# Replacements in a minibinder against a Bacteroidota CoA-binding protein

Target, CoA-binding protein from Bacteroidota: MTKKTLVLGGSLKPERYSNKAIRLLSANRHPVVSIGLKPGRVGEVVIETGLPDFKDIHTVTMYLNPLNQKPYYKYVINLHPKRVIFNPGTENTEFAKKCKAGGIEVVEHCTLVMLDSGIF

Starting minibinder: RRRPPVYVFNRRDNRYNLYFSDGRRVEVEPPEDGYVYVDDPDGRRREYRLRRSSEYDDDIDVVTYTARLIR

Predicted starting complex, target first:
Amino acid sequence: MTKKTLVLGGSLKPERYSNKAIRLLSANRHPVVSIGLKPGRVGEVVIETGLPDFKDIHTVTMYLNPLNQKPYYKYVINLHPKRVIFNPGTENTEFAKKCKAGGIEVVEHCTLVMLDSGIF
Amino acid sequence: RRRPPVYVFNRRDNRYNLYFSDGRRVEVEPPEDGYVYVDDPDGRRREYRLRRSSEYDDDIDVVTYTARLIR
């Protein structure tokens, strides 16, 4: 099953976990979109800025720290993803509660580990 | 296929976790001489050696190691 994934907090820097996540999601044949501070490309994936009107997002994988998540609360909830994955360093009790209240599954795990292990 | 767990030190909240391929996330005590310990659900205490290579990601303020099961 392919799971269209928004990498929220994407980076052009290859050493960043968000960059590795874009590449590994693509290698596992998941459709990927990304939002980050600097527009550019990671392989075939364009990192966009702002709040694009993405459709049919299954998973949001979080790569923003909790303070930087605040502007995205309403945006992410209105995407109505099946789940949000809070990667290490991004855990946010307030946002997780808002997600759960909106019927969105909250996963606290590492997306790279999940992909490598086949549990994504 | 079982992959080694990944050890993550979260510098923001000063917490330590092991992320396992079976989906478990287990909070652990800070490492002692490069070793960390996990109590399995069956009551066994498992010992992991942290690999010497680590990666830091300043976007999310974490340090990551791979961990090898010793016993």
């Amino acid at each position: 099953m392919t799971k269209k994934t928004l990498v929220l907090g994407g980076s052009l820097k290859p050493e960043r976990y968000s960059n590795k996540a874009i590449r590994l999601l693509s290698a596992n044949r998941h459709p990927v979109v990304s939002i980050g501070l600097k527009p550019g490309r990671v392989g075939e994936v364009v990192i966009e800025t702002g709040l694009p009107d993405f459709k049919d997002i299954h998973t949001v994988t979080m790569y923003l720290n909790p303070l930087n998540q605040k502007p995205y609360y309403k945006y992410v909830i209105n995407l109505h993803p099946k789940r949000v994955i809070f990667n290490p360093g991004t855990e946010n009790t307030e946002f997780a509660k808002k997600c759960k209240a909106g019927g969105i599954e909250v996963v606290e795990h590492c997306t790279l580990v999940m992909l490598d292990s086949g549990i994504f | 296929r079982r992959r080694p767990p990944v050890y993550v030190f979260n510098r923001r909240d000063n917490r330590y976790n092991l992320y396992f391929s079976d989906g478990r996330r287990v909070e652990v005590e800070p490492p002692e001489d490069g070793y960390v310990y996990v109590d399995d659900p069956d009551g066994r205490r498992r010992e992991y050696r942290l690999r010497r290579s680590s990666e830091y990601d300043d976007d999310i303020d974490v340090v990551t190691y791979t961990a090898r099961l010793i016993r």

All structures and changes in binding described here are computed predictions, not measurements.

## Aspartate 58 to proline

Binder Asp58 sits in a loop, and its contacts are unknown because the starting design cannot be placed reliably on the target. The proline mutant is predicted to bind far more tightly than the start and becomes the reference, the design on which further replacements are built. Pro58 rests against target Arg16, and its ring may restrict the loop to a shape that suits this site.

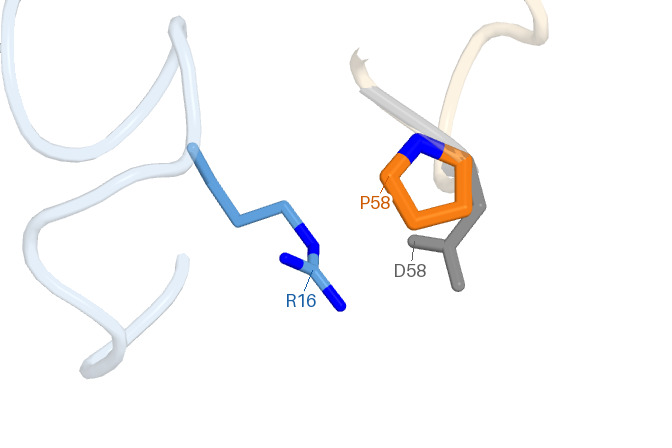
Aspartate 58 to proline beside target Arg16, with the old side chain gray, the new one orange and target residues blue. Throughout, dashed lines are the polar contacts of just the one model drawn; the text goes by what most predictions agree on, which may be fewer bonds.

## Glutamate 55 to aspartate

Binder Glu55, in strand 6, makes a hydrogen bond to target Tyr17 and a salt bridge with target Lys20. Compared with the reference, the aspartate mutant shows essentially no change in predicted affinity and is not kept. The shorter acid keeps the salt bridge but loses the hydrogen bond, which suggests that this bond contributes little.

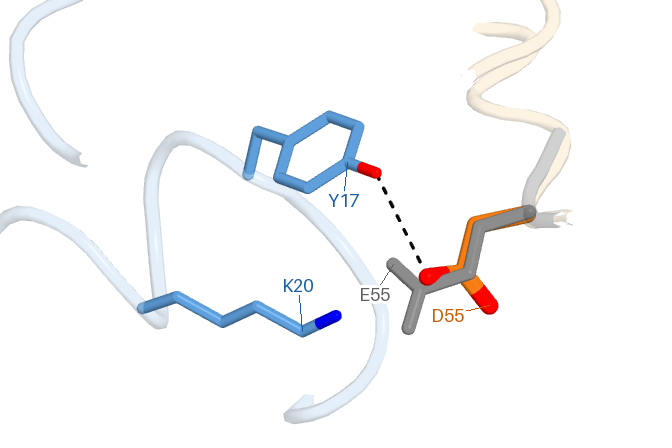
Glutamate 55 to aspartate, with target Tyr17 and Lys20.

## Aspartate 57 to glutamate

Binder Asp57, in strand 6, lies against target Arg16 and Tyr17 and hydrogen-bonds to the Tyr17 backbone. Glutamate here is predicted to be highly detrimental to binding, so Asp57 stays. The mutant has no reliable placement on the target. Since the charge is unchanged, the likely problem is reach: an extra methylene may push the carboxylate out of position.

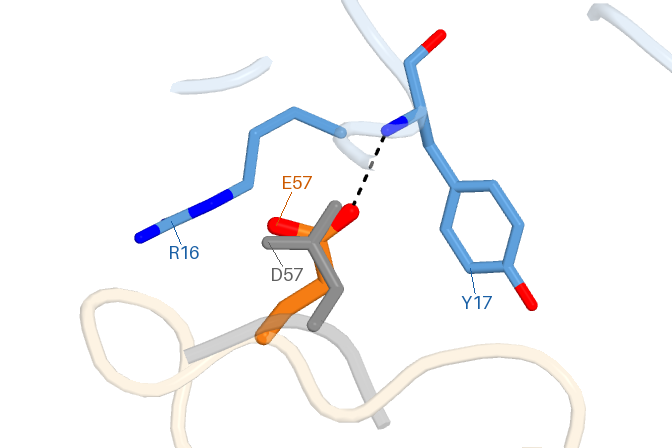
Aspartate 57 to glutamate, with target Arg16 and Tyr17.

## Glycine 23 to isoleucine

Binder Gly23, in strand 3, only grazes target His109 and Ile119. With isoleucine, predicted affinity stays near that of the reference, which keeps its glycine. Ile23 makes a backbone hydrogen bond to target His109 and packs against target His109, Met114 and Ile119. There seems to be room for a hydrophobic side chain, though the contacts do not explain why it brings no gain.

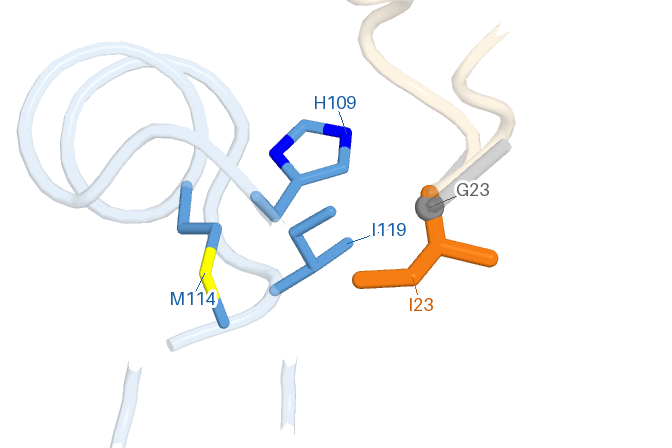
Glycine 23 to isoleucine, with target His109, Met114 and Ile119.

## Aspartate 59 to tyrosine

Binder Asp59, in the loop beside Pro58, packs against target Arg16 and forms a salt bridge with it. Judged against the reference, tyrosine confers greatly diminished predicted binding and is dropped. No dependable bound arrangement emerges, plausibly because a neutral ring cannot replace the charge pairing with the arginine.

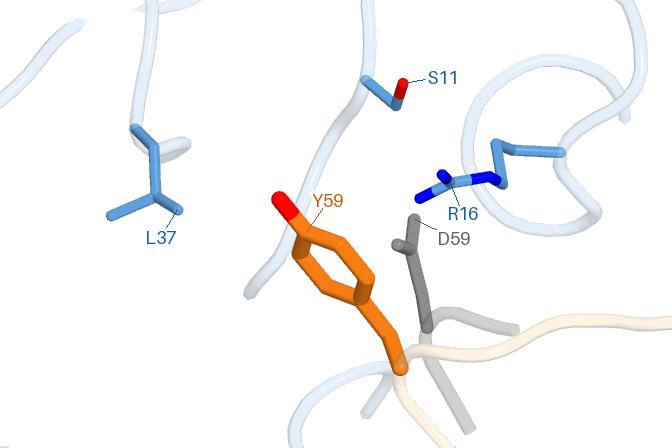
Aspartate 59 to tyrosine, with target Ser11, Arg16 and Leu37.

## Aspartate 22 to leucine, glycine 23 to asparagine and glutamate 55 to isoleucine

In the binder, loop residue Asp22 brushes target Ile119, Gly23 brushes target His109 and Ile119, and Glu55 bonds to target Tyr17 and Lys20. If these replacements were made, binding would be expected to suffer severely, so none is kept. The mutant's position on the target is uncertain. Isoleucine cannot form the salt bridge with target Lys20, which may matter, but the three effects cannot be separated.

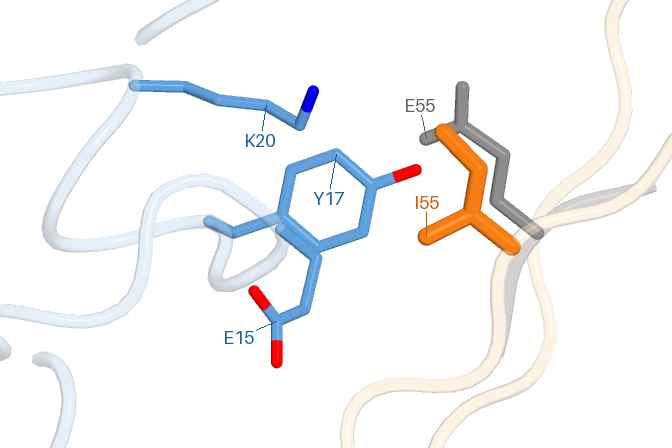
Glutamate 55 to isoleucine, with target Glu15, Tyr17 and Lys20.

## Aspartate 59 to lysine

Lysine reverses the charge of binder Asp59, the loop partner of target Arg16. The modelled complex is far weaker than that of the reference, and Asp59 remains. No trustworthy contacts can be assigned, but a positive side chain would probably repel the arginine that aspartate attracts.

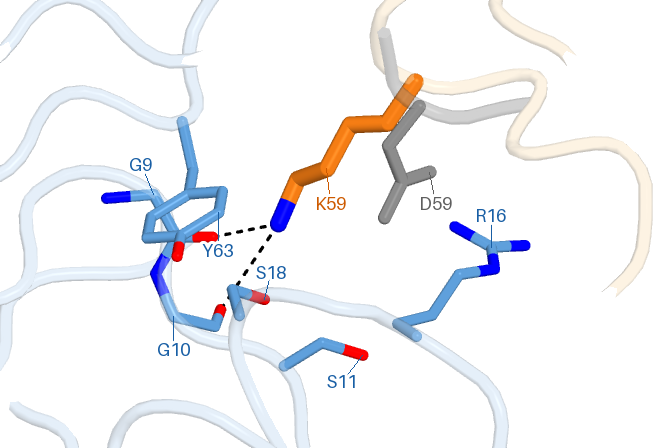
Aspartate 59 to lysine, with target residues including Ser11, Arg16, Ser18 and Tyr63.

## Aspartate 59 to phenylalanine

Phenylalanine puts a nonpolar ring where binder Asp59 pairs with target Arg16. Relative to the reference, this mutant shows a large loss of predicted affinity and is set aside. It too lacks a well-defined docking position. Phenylalanine, tyrosine and lysine all remove the negative charge and add size, and either change could be responsible.

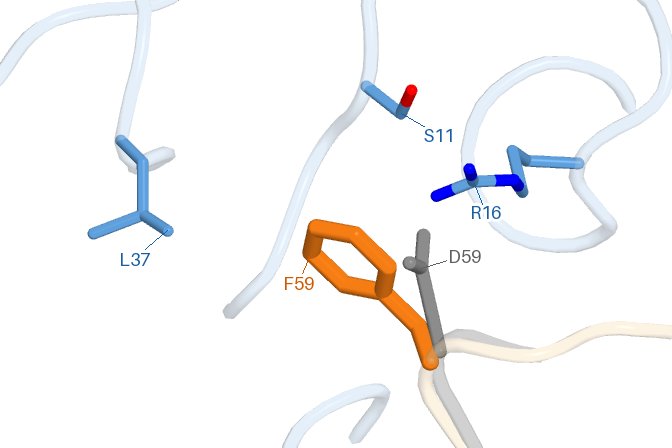
Aspartate 59 to phenylalanine, with target Ser11, Arg16 and Leu37.

## Arginine 25 to lysine

Binder Arg25, in strand 3, leans on target Glu108 and forms a salt bridge with it. Lysine is predicted to benefit binding, and this mutant, which also carries Pro58, becomes the reference. Lys25 keeps both interactions and adds a salt bridge with target Glu91, so its compact charged tip may fit better between the two acids. Elsewhere, binder Gly23 gains a backbone hydrogen bond to target His109, and binder Arg3 trades a hydrogen bond to the backbone of target Asp116 for a salt bridge with that residue.

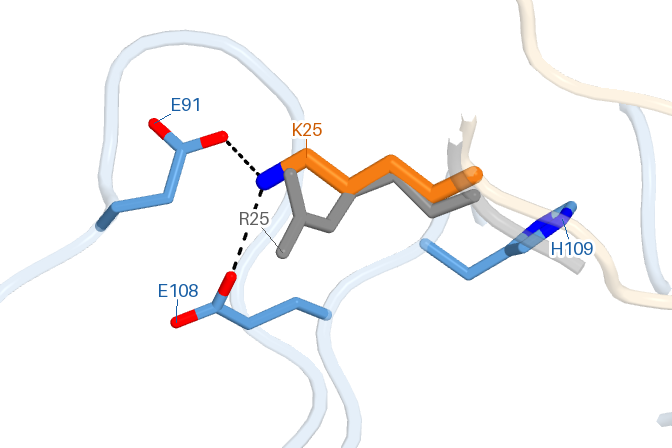
Arginine 25 to lysine, with target Glu91, Glu108 and His109.

## Threonine 64 to serine

Binder Thr64, in strand 7, hydrogen-bonds to target Tyr17 and packs against it. Computed affinity is roughly retained with serine, and the reference is unchanged. Ser64 keeps the hydrogen bond without the packing, suggesting that threonine's methyl group adds little.

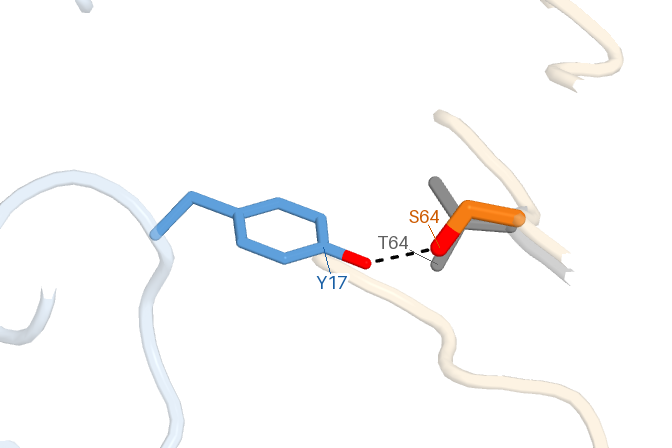
Threonine 64 to serine, with target Tyr17.

## Glutamate 55 to aspartate, with Lys25 present

Binder Glu55 still bonds to target Tyr17 and Lys20 in the current reference. Against this background, aspartate confers no appreciable change in predicted binding, and Glu55 stays. Again only the salt bridge survives, so charge seems to matter more than length here.

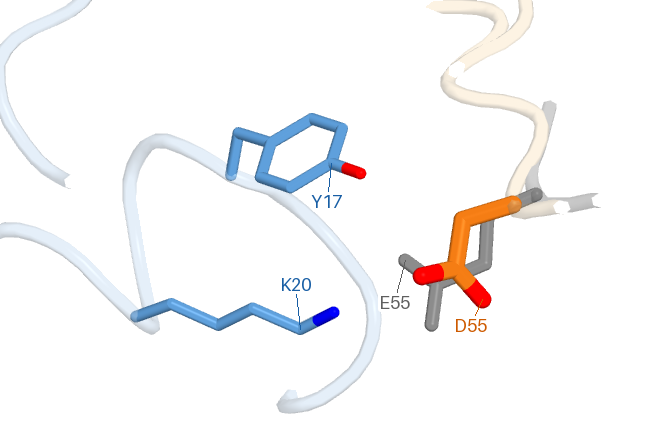
Glutamate 55 to aspartate, beside target Tyr17 and Lys20.

## Glycine 23 to methionine, arginine 24 to glutamine and proline 58 to tyrosine

Binder Gly23 and Arg24, in strand 3, make backbone hydrogen bonds to target His109, while binder Pro58 rests on target Arg16. Making these replacements together would be expected to compromise binding badly, and the reference stands. The mutant cannot be positioned with confidence. Loss of the proline is a plausible cause, given its earlier effect, but this mutant does not isolate it.

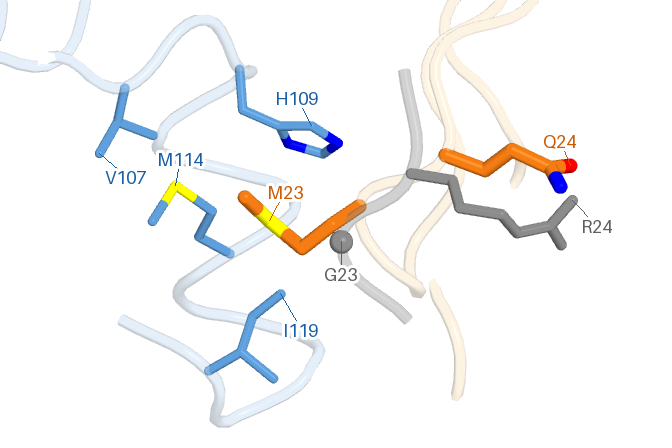
Glycine 23 to methionine and arginine 24 to glutamine, with target Val107, His109, Met114 and Ile119.

## Arginine 1 to histidine, arginine 24 to aspartate and aspartate 59 to asparagine

The binder's terminal Arg1 grazes target Asp116, its Arg24 makes a backbone hydrogen bond to target His109, and its Asp59 pairs with target Arg16. The triple mutant is predicted to bind far less tightly than the reference and is discarded.

His1 has no lasting target contact, Asp24 keeps the backbone bond, and Asn59 only skims target Arg16 and Asn65. Asparagine is about the size of aspartate but neutral, which points to the lost salt bridge, although the other replacements may contribute.

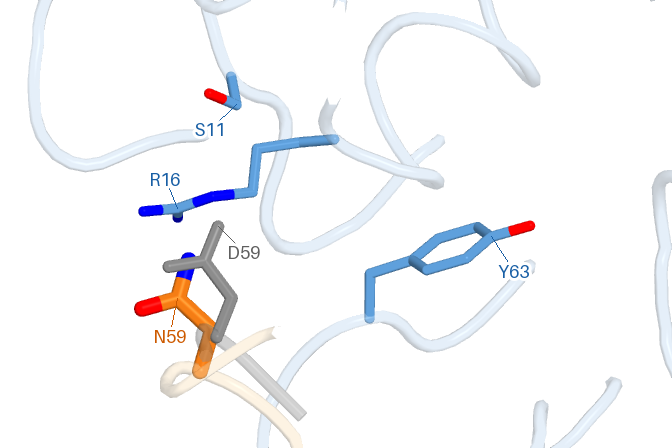
Aspartate 59 to asparagine, with target Ser11, Arg16 and Tyr63.

## Asparagine 14 to aspartate

Binder Asn14, in strand 2, makes no persistent contact with the target. The binder carrying aspartate shows about the same computed affinity as the reference and is not adopted. Asp14 does not engage the target either. The salt bridge between binder Arg3 and target Asp116 disappears, apparently at little cost.

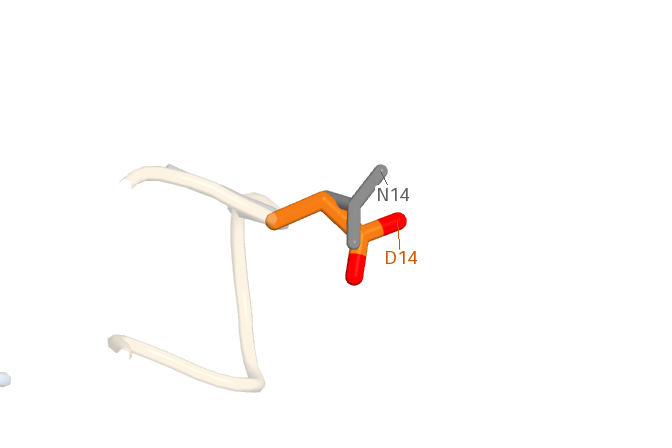
Asparagine 14 to aspartate, with no target residue close enough to draw.

## Arginine 3 to leucine

Binder Arg3, in the N-terminal loop, packs against target Asp116 and pairs with its charge. Leucine is predicted to be neutral for binding, so Arg3 stays. Leu3 touches target Asp116 and Ser117, while binder Gly23 loses its backbone bond to target His109 and binder Ile60 loses its packing against target Gly89. These contacts may be minor, or the new packing may offset their loss.

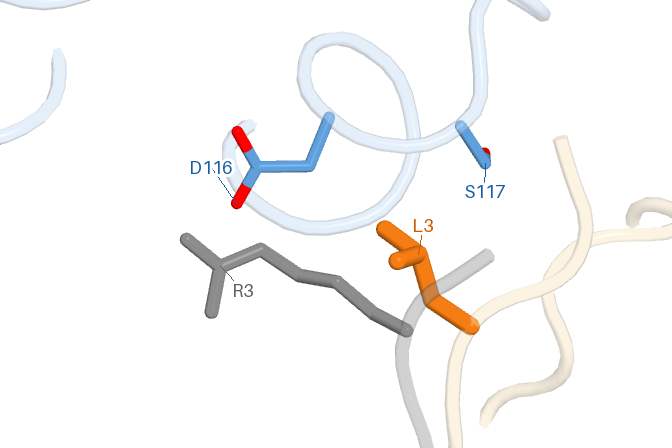
Arginine 3 to leucine, with target Asp116 and Ser117.

## Proline 4 to arginine, aspartate 13 to threonine and valine 63 to arginine

Binder Pro4 and Asp13 lie in loops and Val63 in strand 7, all without sustained target contact. Predicted affinity improves with the three replacements, and they join Lys25 and Pro58 in a new reference. None of the new side chains engages the target steadily, and binder Arg3 loses its salt bridge with target Asp116. The contacts do not explain the gain, and no single replacement can be credited.

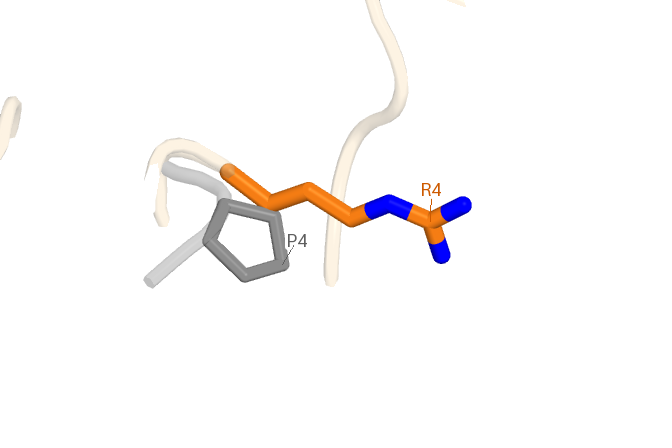
Proline 4 to arginine, with no target residue close enough to draw.

## Aspartate 57 to phenylalanine

Binder Asp57 now has a salt bridge with target Arg16, besides packing against target Arg16 and Tyr17 and bonding to the Tyr17 backbone. Set against the reference, phenylalanine confers much weaker predicted binding and is not kept. Phe57 packs against both residues but makes neither polar interaction, and binder Val62 loses contact with target Pro88. Together with the glutamate mutant, this suggests that the site needs a precisely placed carboxylate.

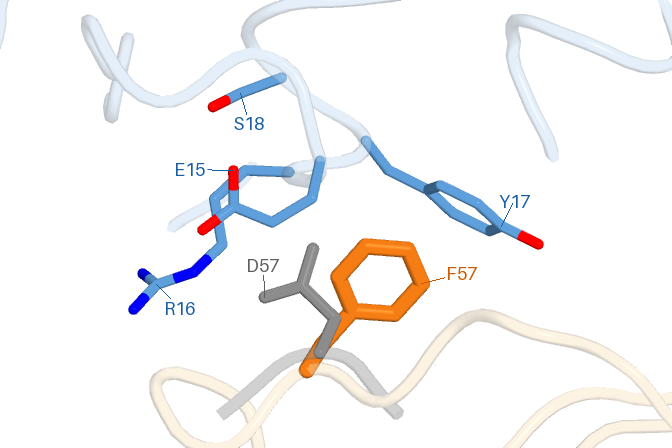
Aspartate 57 to phenylalanine, with target Glu15, Arg16, Tyr17 and Ser18.

## The final design and what the predictions favor

The best design carries proline 4 to arginine, aspartate 13 to threonine, arginine 25 to lysine, aspartate 58 to proline and valine 63 to arginine. It is predicted to bind far better than the start, with a confidently modelled interface.

Final sequence: RRRRPVYVFNRRTNRYNLYFSDGRKVEVEPPEDGYVYVDDPDGRRREYRLRRSSEYDPDIDVRTYTARLIR

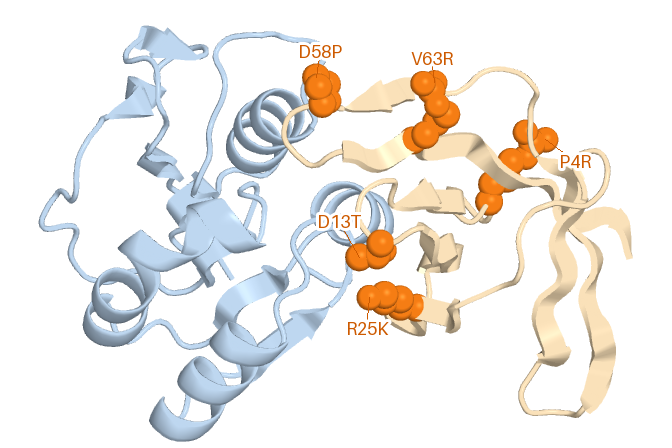
The whole final complex, with the target pale blue, the binder pale orange and side chains that differ from the start as orange spheres.

Above all, the predictions favor aspartate, proline and aspartate at binder positions 57 to 59, facing target Arg16 and Tyr17. Nearby, either acid serves at binder position 55, opposite target Lys20, and either threonine or serine at position 64 can bond to target Tyr17.

At a second patch, they favor lysine over arginine at binder position 25, bridging target Glu91 and Glu108. Binder Phe20, Gly23 and Arg24 meet target His109 through backbone hydrogen bonds, and added hydrophobic bulk at position 23 brings no predicted gain. Binder Val8, Tyr19 and Val62 cover target Pro88, and binder Ile60 lies against target Tyr63 and Thr90, although no mutant tests these side chains.

The clearest things to avoid are a longer acid or an aromatic ring at binder position 57, and aromatic or positive side chains at position 59. The predictions favor keeping both as short acids.